# Shaping a minibinder interface against the resolvase RecU

RecU is a Holliday junction resolvase from Bacillales, an enzyme that cleaves four-way DNA junctions. The site studied here lay mainly near its C-terminus, where a proline-containing loop and its flanking helices present hydrophobic side chains among charged ones.

Target sequence: MARRFYKRRPEASGQAFEDLIDSTNLQYKNGEVALIHKRPTPIKALKTQGNRVLSGVFEKKSTVDYDGIYRGKALYFEAKNTQSETSFPLANIEVHQLEHFETAEKHGALCFVLIRFEKKGTIFYVPFSFIQKCRKRAKEGGRKSIAYNEFLEHCPEVPVTLRANIDYLLFVDREIEGETA

Starting sequence of the 94-residue helical minibinder: MKRLIERLLRDPERAIRDVVRELRRNPRYVSPRLVEIIERLLRRLARDLARGGRPEAEAILDRFRERLGRALRGSTRAMTAFYWAVFDAARRAR

Folding the sequences together gives this model.
Amino acid sequence: MARRFYKRRPEASGQAFEDLIDSTNLQYKNGEVALIHKRPTPIKALKTQGNRVLSGVFEKKSTVDYDGIYRGKALYFEAKNTQSETSFPLANIEVHQLEHFETAEKHGALCFVLIRFEKKGTIFYVPFSFIQKCRKRAKEGGRKSIAYNEFLEHCPEVPVTLRANIDYLLFVDREIEGETA
Amino acid sequence: MKRLIERLLRDPERAIRDVVRELRRNPRYVSPRLVEIIERLLRRLARDLARGGRPEAEAILDRFRERLGRALRGSTRAMTAFYWAVFDAARRAR
């Protein structure tokens, strides 16, 4: 069921979530808040006609879907959508995404995941550090997923605001200031 | 905001006290005067929710967002503090 917080009926697919993020990033650009964009999916062109790709194959991903600059800070993040009402499997975050986040943090970037529970109509701002805590738990024999109630307890829900349809940068601000919850 | 709405429907006085307490923990982000303004907006939100209930919650929340945005005059620091306070208040109440 689509939520009315956006004053629109969002689509119920993962594409709809990415469209919402893209529109939010455009709002950030137009409002001179931040420059954030989705990286294009790399394709090796096999056949072309002028500037059109008639056929191609997907290349291996080596980065994450979104990056940008906000207040002088490099940001890297992924968007994940789930149909589950109860949990998010850790395996939904791919190895190359985890490796990129680890490397980016070593160079000072802020890394996070936006996770939408589609049937709940909630979007969480999920710091990479929380993902790593959950992965360590799984490595030590614990559960291999994050329960919905764990998101409620540890991760803020991303709001609609006057400046943005899903204003995730509000939660980045506290991390830039060096304070954590 | 879902957690705040549910808390306001169940026990509005406690929900508001918890958010105000969290705002006061970080006075360099939100002045005492601004905390008072936010508290008044939260009390209006609670009254509107008590009157309209869940069917009207989205429209009521939209009006609250507009009032909050105008009151804070686009202050990113104050907006950040408010939304973190909402999260922290709900977390500590568990």

All structures and outcomes described here were predicted by computation, and none was measured in an experiment. Each round mutated the baseline, meaning the best design up to that point, and was judged against it.

## The start of helix 5

Round 1 changed binder threonine 76 to arginine in helix 5, where the threonine had only grazed target Tyr70, Arg163 and Asp173. The variant outperformed the starting design in silico and became the baseline. Arg76 lay near the similarly charged target Arg163, which does not explain a gain. The benefit may have come from an accompanying shift in pose, in which binder Trp84 replaced Thr80 in hydrogen bonding to the target Leu170 backbone and also packed against target Asp173.

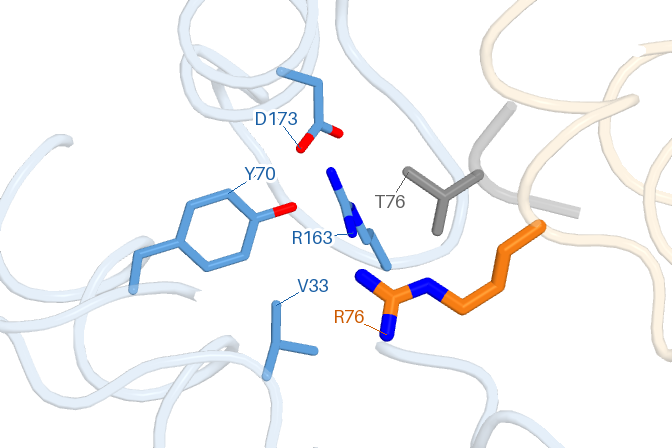
Binder threonine 76 to arginine, with the old side chain in gray, the new one in orange, and target Val33, Tyr70, Arg163 and Asp173 in blue. Only one of the repeated predictions is pictured each time, with dashes for its possible hydrogen bonds; a bond that most other predictions lack is treated as absent in the text.

Round 2 mutated binder arginine 76 to lysine, keeping a positive charge at the position beside target Arg163. It underperformed by a wide margin and was discarded. The binder could no longer be placed reliably, suggesting that arginine's reach or branched guanidinium group mattered beyond its charge.

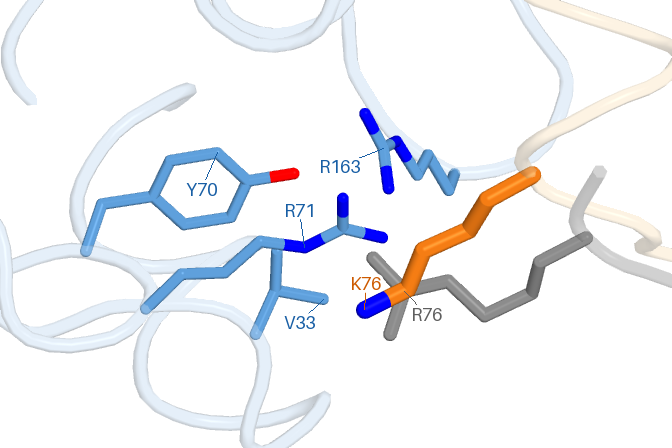
Binder arginine 76 to lysine, with target Val33, Tyr70, Arg71 and Arg163.

## Helix 4 and the interface margins

Round 3 combined leucine 61 to aspartate with aspartate 62 to serine in binder helix 4. Leu61 had brushed target Arg9, and Asp62 had no stable partner. The variant roughly matched the baseline and was not kept. Although the pose shifted, neither new residue engaged the target, which may explain the indifference.

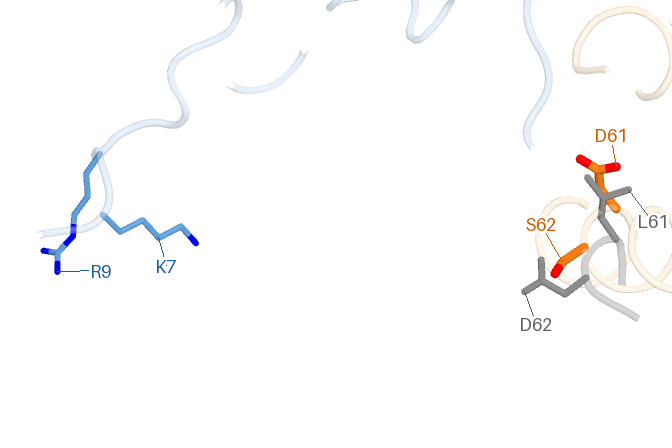
Binder leucine 61 to aspartate and aspartate 62 to serine, with target Lys7 and Arg9.

Round 4 changed binder lysine 2 to histidine in helix 1, arginine 73 to phenylalanine in a loop, and arginine 91 to tryptophan in helix 5. Lys2 had hydrogen bonded to the target Gly121 backbone, Arg73 had no lasting contact, and Arg91 had lain near target Arg174. This combination greatly underperformed in silico and was dropped. No dependable pose emerged, and the loss could not be assigned to any one mutation.

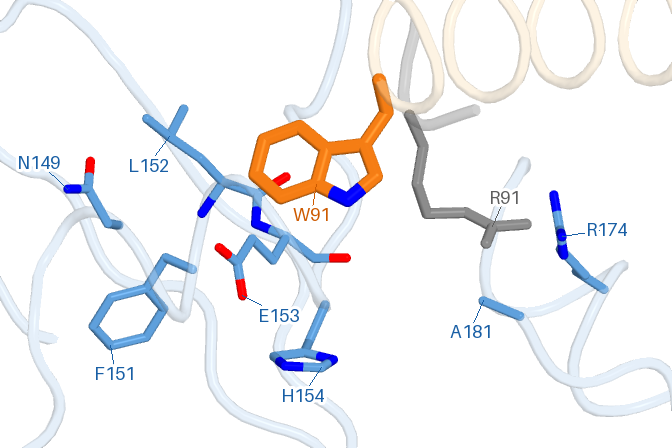
Binder arginine 91 to tryptophan, overlaid on the earlier pose, with target residues including Leu152, Glu153, His154 and Arg174.

Round 5 mutated binder arginine 65 to glutamine in helix 4, with methionine 79 to glutamate and aspartate 88 to glutamine in helix 5. Arg65 had rested against target Val160 and Leu162, close to target Arg9. Met79 had no consistent partner, while Asp88 had formed a salt bridge with target Arg174. The trio outperformed the baseline and was carried forward.

In a shifted pose, Gln65 hydrogen bonded to the target Val160 backbone, Glu79 packed against target Leu170 near the like-charged Asp167, and Gln88 was unengaged. Binder Arg77 also gained a salt bridge with target Glu177. Relief of repulsion from Arg9 may have helped, but the three contributions were not separated.

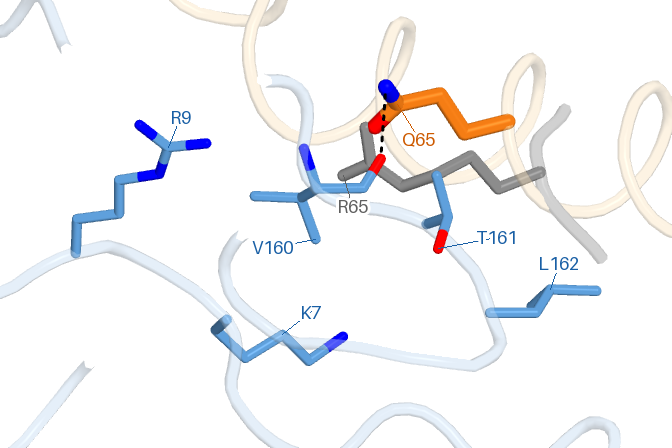
Binder arginine 65 to glutamine, with target Lys7, Arg9, Val160, Thr161 and Leu162.

## Along the target loop

Round 6 paired binder arginine 3 to aspartate in helix 1 with phenylalanine 87 to tyrosine in helix 5. Arg3 had packed against target Leu152 and hydrogen bonded to its backbone, while Phe87 had covered target Glu153 through Pro156. The pair underperformed heavily and was set aside. Tyr87 formed hydrogen bonds to the target backbone at Glu153 and His154, but Asp3 lost contact, and binder Arg91 and Arg94 lost their salt bridges to Glu153. Either an acid near this acidic patch or the added hydroxyl could have been responsible.

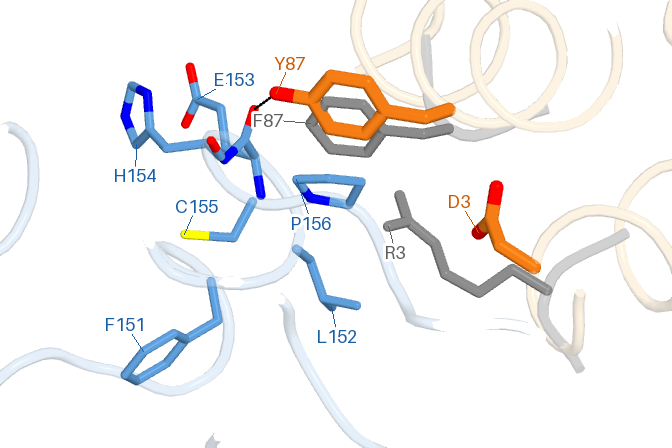
Binder arginine 3 to aspartate and phenylalanine 87 to tyrosine, with target Phe151 through Pro156.

Round 7 changed binder glutamate 66 to methionine in helix 4, where the glutamate had skimmed target Leu162. Performance in silico was essentially unchanged, so the baseline stood. Met66 packed against Leu162, a reasonable hydrophobic match, but lost packing between binder Thr80 and target Arg174 may have offset it.

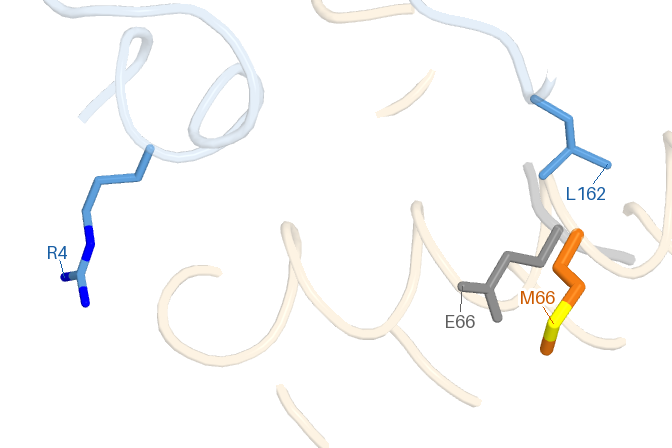
Binder glutamate 66 to methionine, with target Arg4 and Leu162.

Round 8 combined binder arginine 3 to glutamine, tyrosine 29 to glutamate and arginine 91 to tryptophan. Arg3 had held target Leu152, the loop residue Tyr29 had leaned on target Glu177, and Arg91 had formed a salt bridge with target Glu153. The variant underperformed severely and was rejected. It had no reliable pose to interpret, although removing two positive charges and adding a negative one plausibly suited these acidic surroundings poorly.

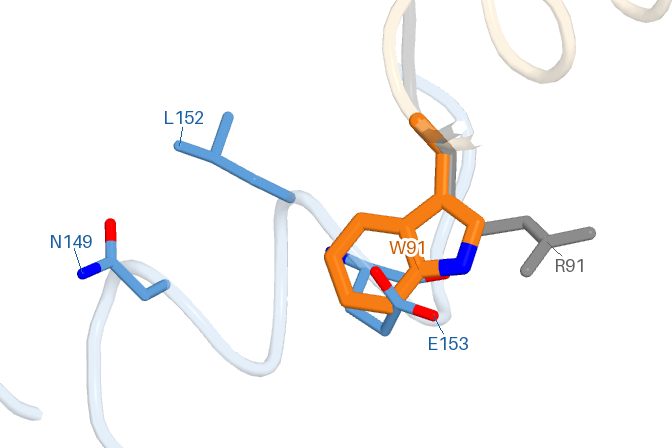
Binder arginine 91 to tryptophan, overlaid on the earlier pose, with target Asn149, Leu152 and Glu153.

## Around target Leu170 and Leu162

Round 9 mutated binder threonine 80 to isoleucine in helix 5. Thr80 had touched target Leu170 and Arg174 and hydrogen bonded to the Leu170 backbone. Isoleucine outperformed threonine in silico and entered the baseline. It packed against target Leu170, Asp173 and Arg174, while binder Arg76 gained contact with Leu170 and salt bridges to target Asp167 and Asp173. Fuller nonpolar packing and the new charge pairs probably outweighed the lost hydrogen bond.

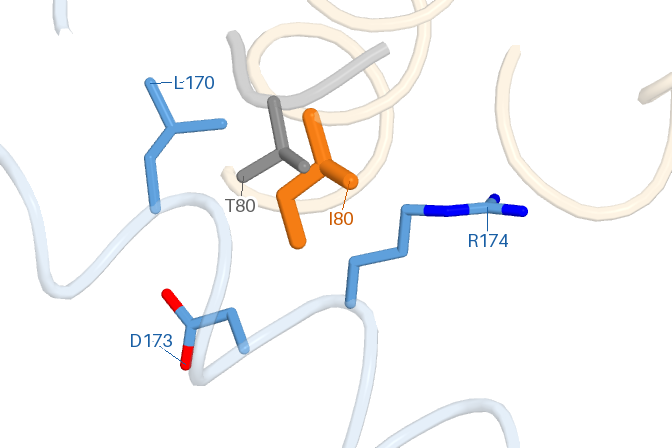
Binder threonine 80 to isoleucine, with target Leu170, Asp173 and Arg174.

Round 10 changed aspartate 62 to leucine and glutamate 66 to methionine in binder helix 4, where neither acid then had a persistent contact. Together they outperformed the baseline, and both were retained. Leu62 lightly touched target Val160, Met66 packed against target Thr161 and Leu162, and binder Gln65 settled against Val160. Nonpolar side chains probably suited this largely hydrophobic stretch. Met66 alone had been neutral, but on an earlier baseline, so the credit could not go to Leu62 alone.

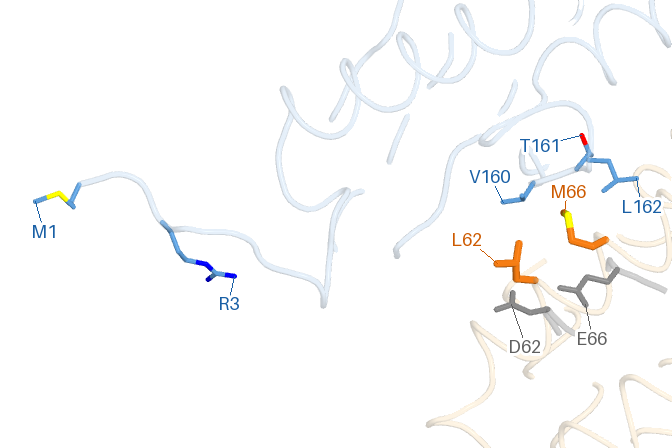
Binder aspartate 62 to leucine and glutamate 66 to methionine, with target Met1, Arg3, Val160, Thr161 and Leu162.

Round 11 mutated binder methionine 66 to arginine at the contact with target Thr161 and Leu162. The variant underperformed, and methionine stayed. Arg66 kept only the Leu162 contact, and binder Gln65 no longer packed against target Val160, suggesting that a charged side chain fitted this loop less closely.

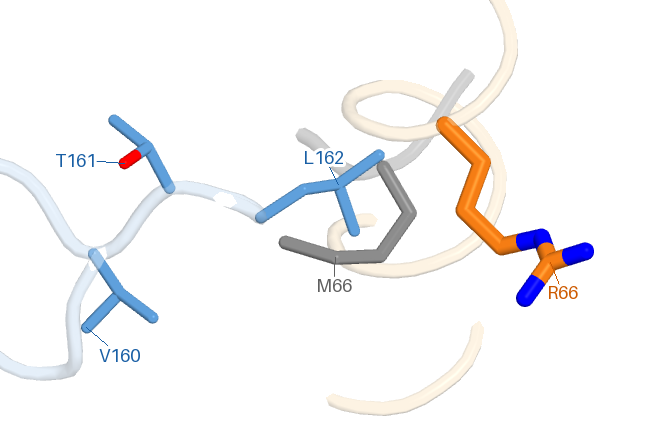
Binder methionine 66 to arginine, with target Val160, Thr161 and Leu162.

## The contact face of helix 5

Round 12 changed binder arginine 76 to serine. The arginine had formed salt bridges with target Asp167 and Asp173 while lying against target Arg163 and Leu170. Serine greatly underperformed in silico and was not adopted. It scarcely reached Leu170, and binder Gln65 lost its hold on target Val160. A short, neutral side chain presumably could not replace the link to both aspartates.

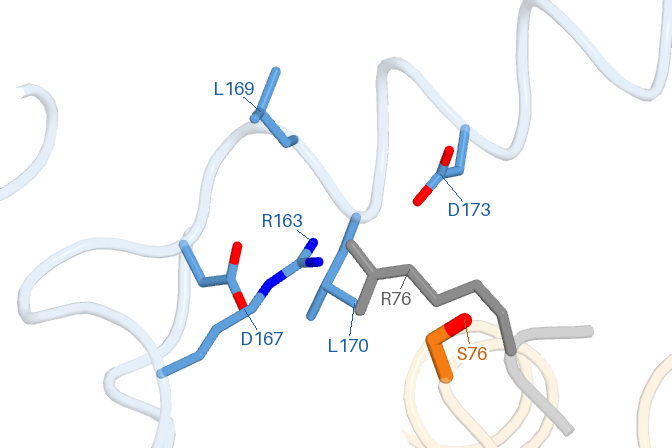
Binder arginine 76 to serine, with target Arg163, Asp167, Leu169, Leu170 and Asp173.

Round 13 mutated binder phenylalanine 87 to serine, replacing the ring that lay across target Glu153, His154, Cys155 and Pro156. The design underperformed by a large margin, so Phe87 remained. Ser87 touched Pro156 and hydrogen bonded to the target Glu157 backbone, while binder Arg91 lost its salt bridge to Glu153. The new hydrogen bond apparently did not compensate for the loss of broad aromatic packing.

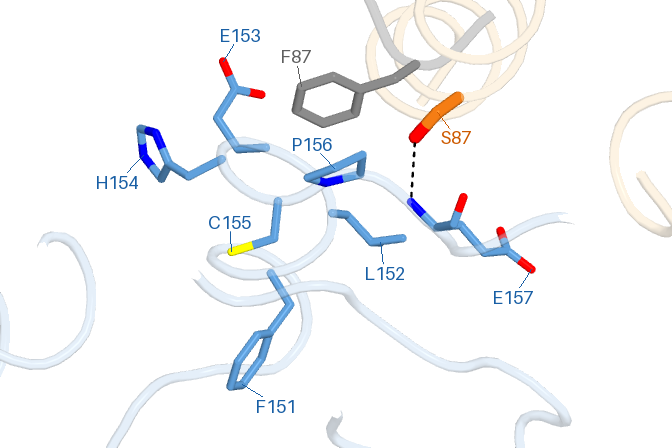
Binder phenylalanine 87 to serine, with target Phe151 through Glu157.

Round 14 changed binder arginine 76 to threonine, restoring the starting residue at the position that now bridged target Asp167 and Asp173. The reversion underperformed sharply in silico and was discarded. Thr76 made no stable contact, and packing was lost between binder Glu79 and target Leu170 and between binder Trp84 and target Pro156. Arginine therefore seemed to help seat the whole helix.

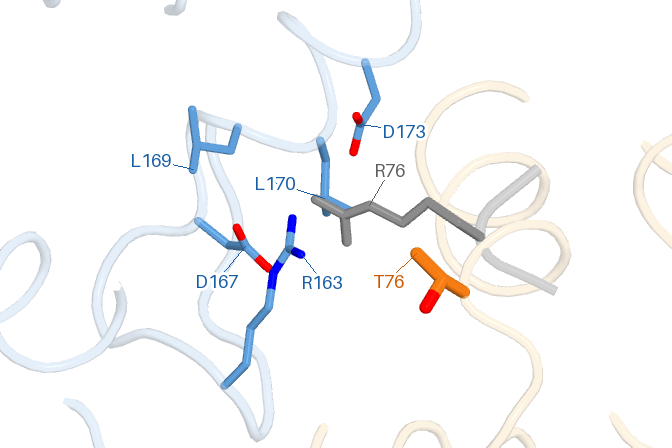
Binder arginine 76 to threonine, with target Arg163, Asp167, Leu169, Leu170 and Asp173.

Round 15 combined binder arginine 28 to leucine, arginine 76 to tryptophan and tyrosine 83 to valine. The loop residue Arg28 had no regular partner, and Arg76 had paired with the target aspartates. Tyr83 had packed against target Pro159, Thr161 and Leu170 and hydrogen bonded to the Val160 backbone. This variant greatly underperformed the baseline and was dropped. No trustworthy pose was obtained. Losing Arg76 may have sufficed, given the earlier substitutions, so the effects of the other mutations remained unknown.

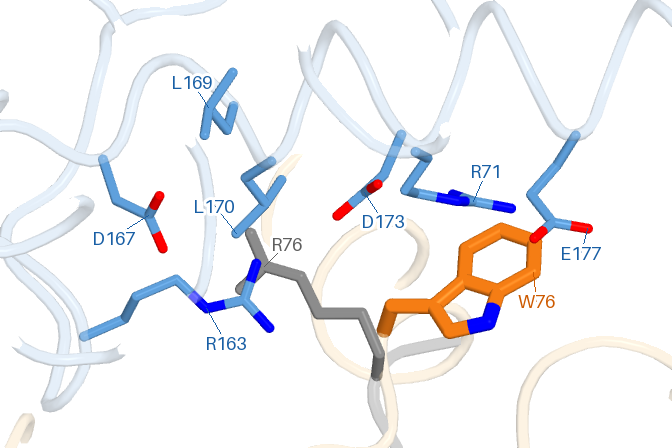
Binder arginine 76 to tryptophan, overlaid on the earlier pose, with target residues including Arg163, Asp167, Leu170 and Asp173.

## The interface as a whole

The best design was the baseline established in round 10, which far outperformed the starting design in silico and had a confidently predicted interface. It differed from the start by carrying Leu62, Gln65, Met66, Arg76, Glu79, Ile80 and Gln88.

Final sequence: MKRLIERLLRDPERAIRDVVRELRRNPRYVSPRLVEIIERLLRRLARDLARGGRPEAEAILLRFQMRLGRALRGSRRAEIAFYWAVFQAARRAR

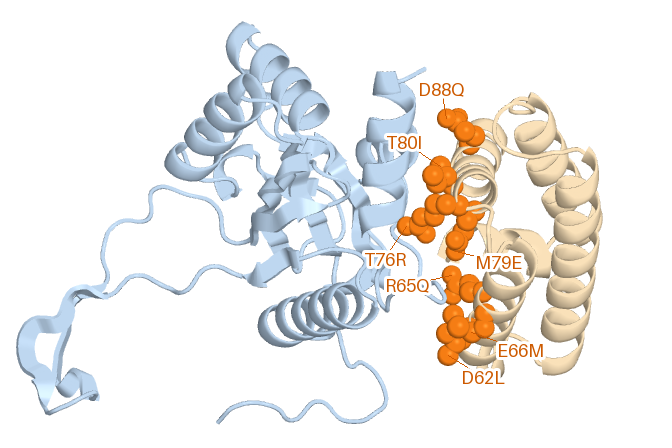
The whole final complex, with the target in pale blue, the binder in pale orange, and side chains that differ from the start as orange spheres.

The predictions favored an interface carried by binder helix 5, with arginine at 76 reaching target Asp167 and Asp173, isoleucine at 80 against target Leu170, and phenylalanine at 87 across target Glu153 to Pro156. Binder Tyr83 and Trp84 supplied aromatic packing between these points, although neither was tested alone. On helix 4, the favored combination placed Leu62 and Met66 around a hydrogen-bonding Gln65, facing target Val160 to Leu162. Binder Arg3 and Arg91 engaged target Leu152 and Glu153, but their importance was inferred only from combined mutations.

The predictions disfavored lysine, serine or threonine at binder position 76, serine at 87 and arginine in place of Met66. They also disfavored every combination that removed Arg3 or Arg91, and they did not reward a new hydrogen bond gained at the expense of aromatic packing.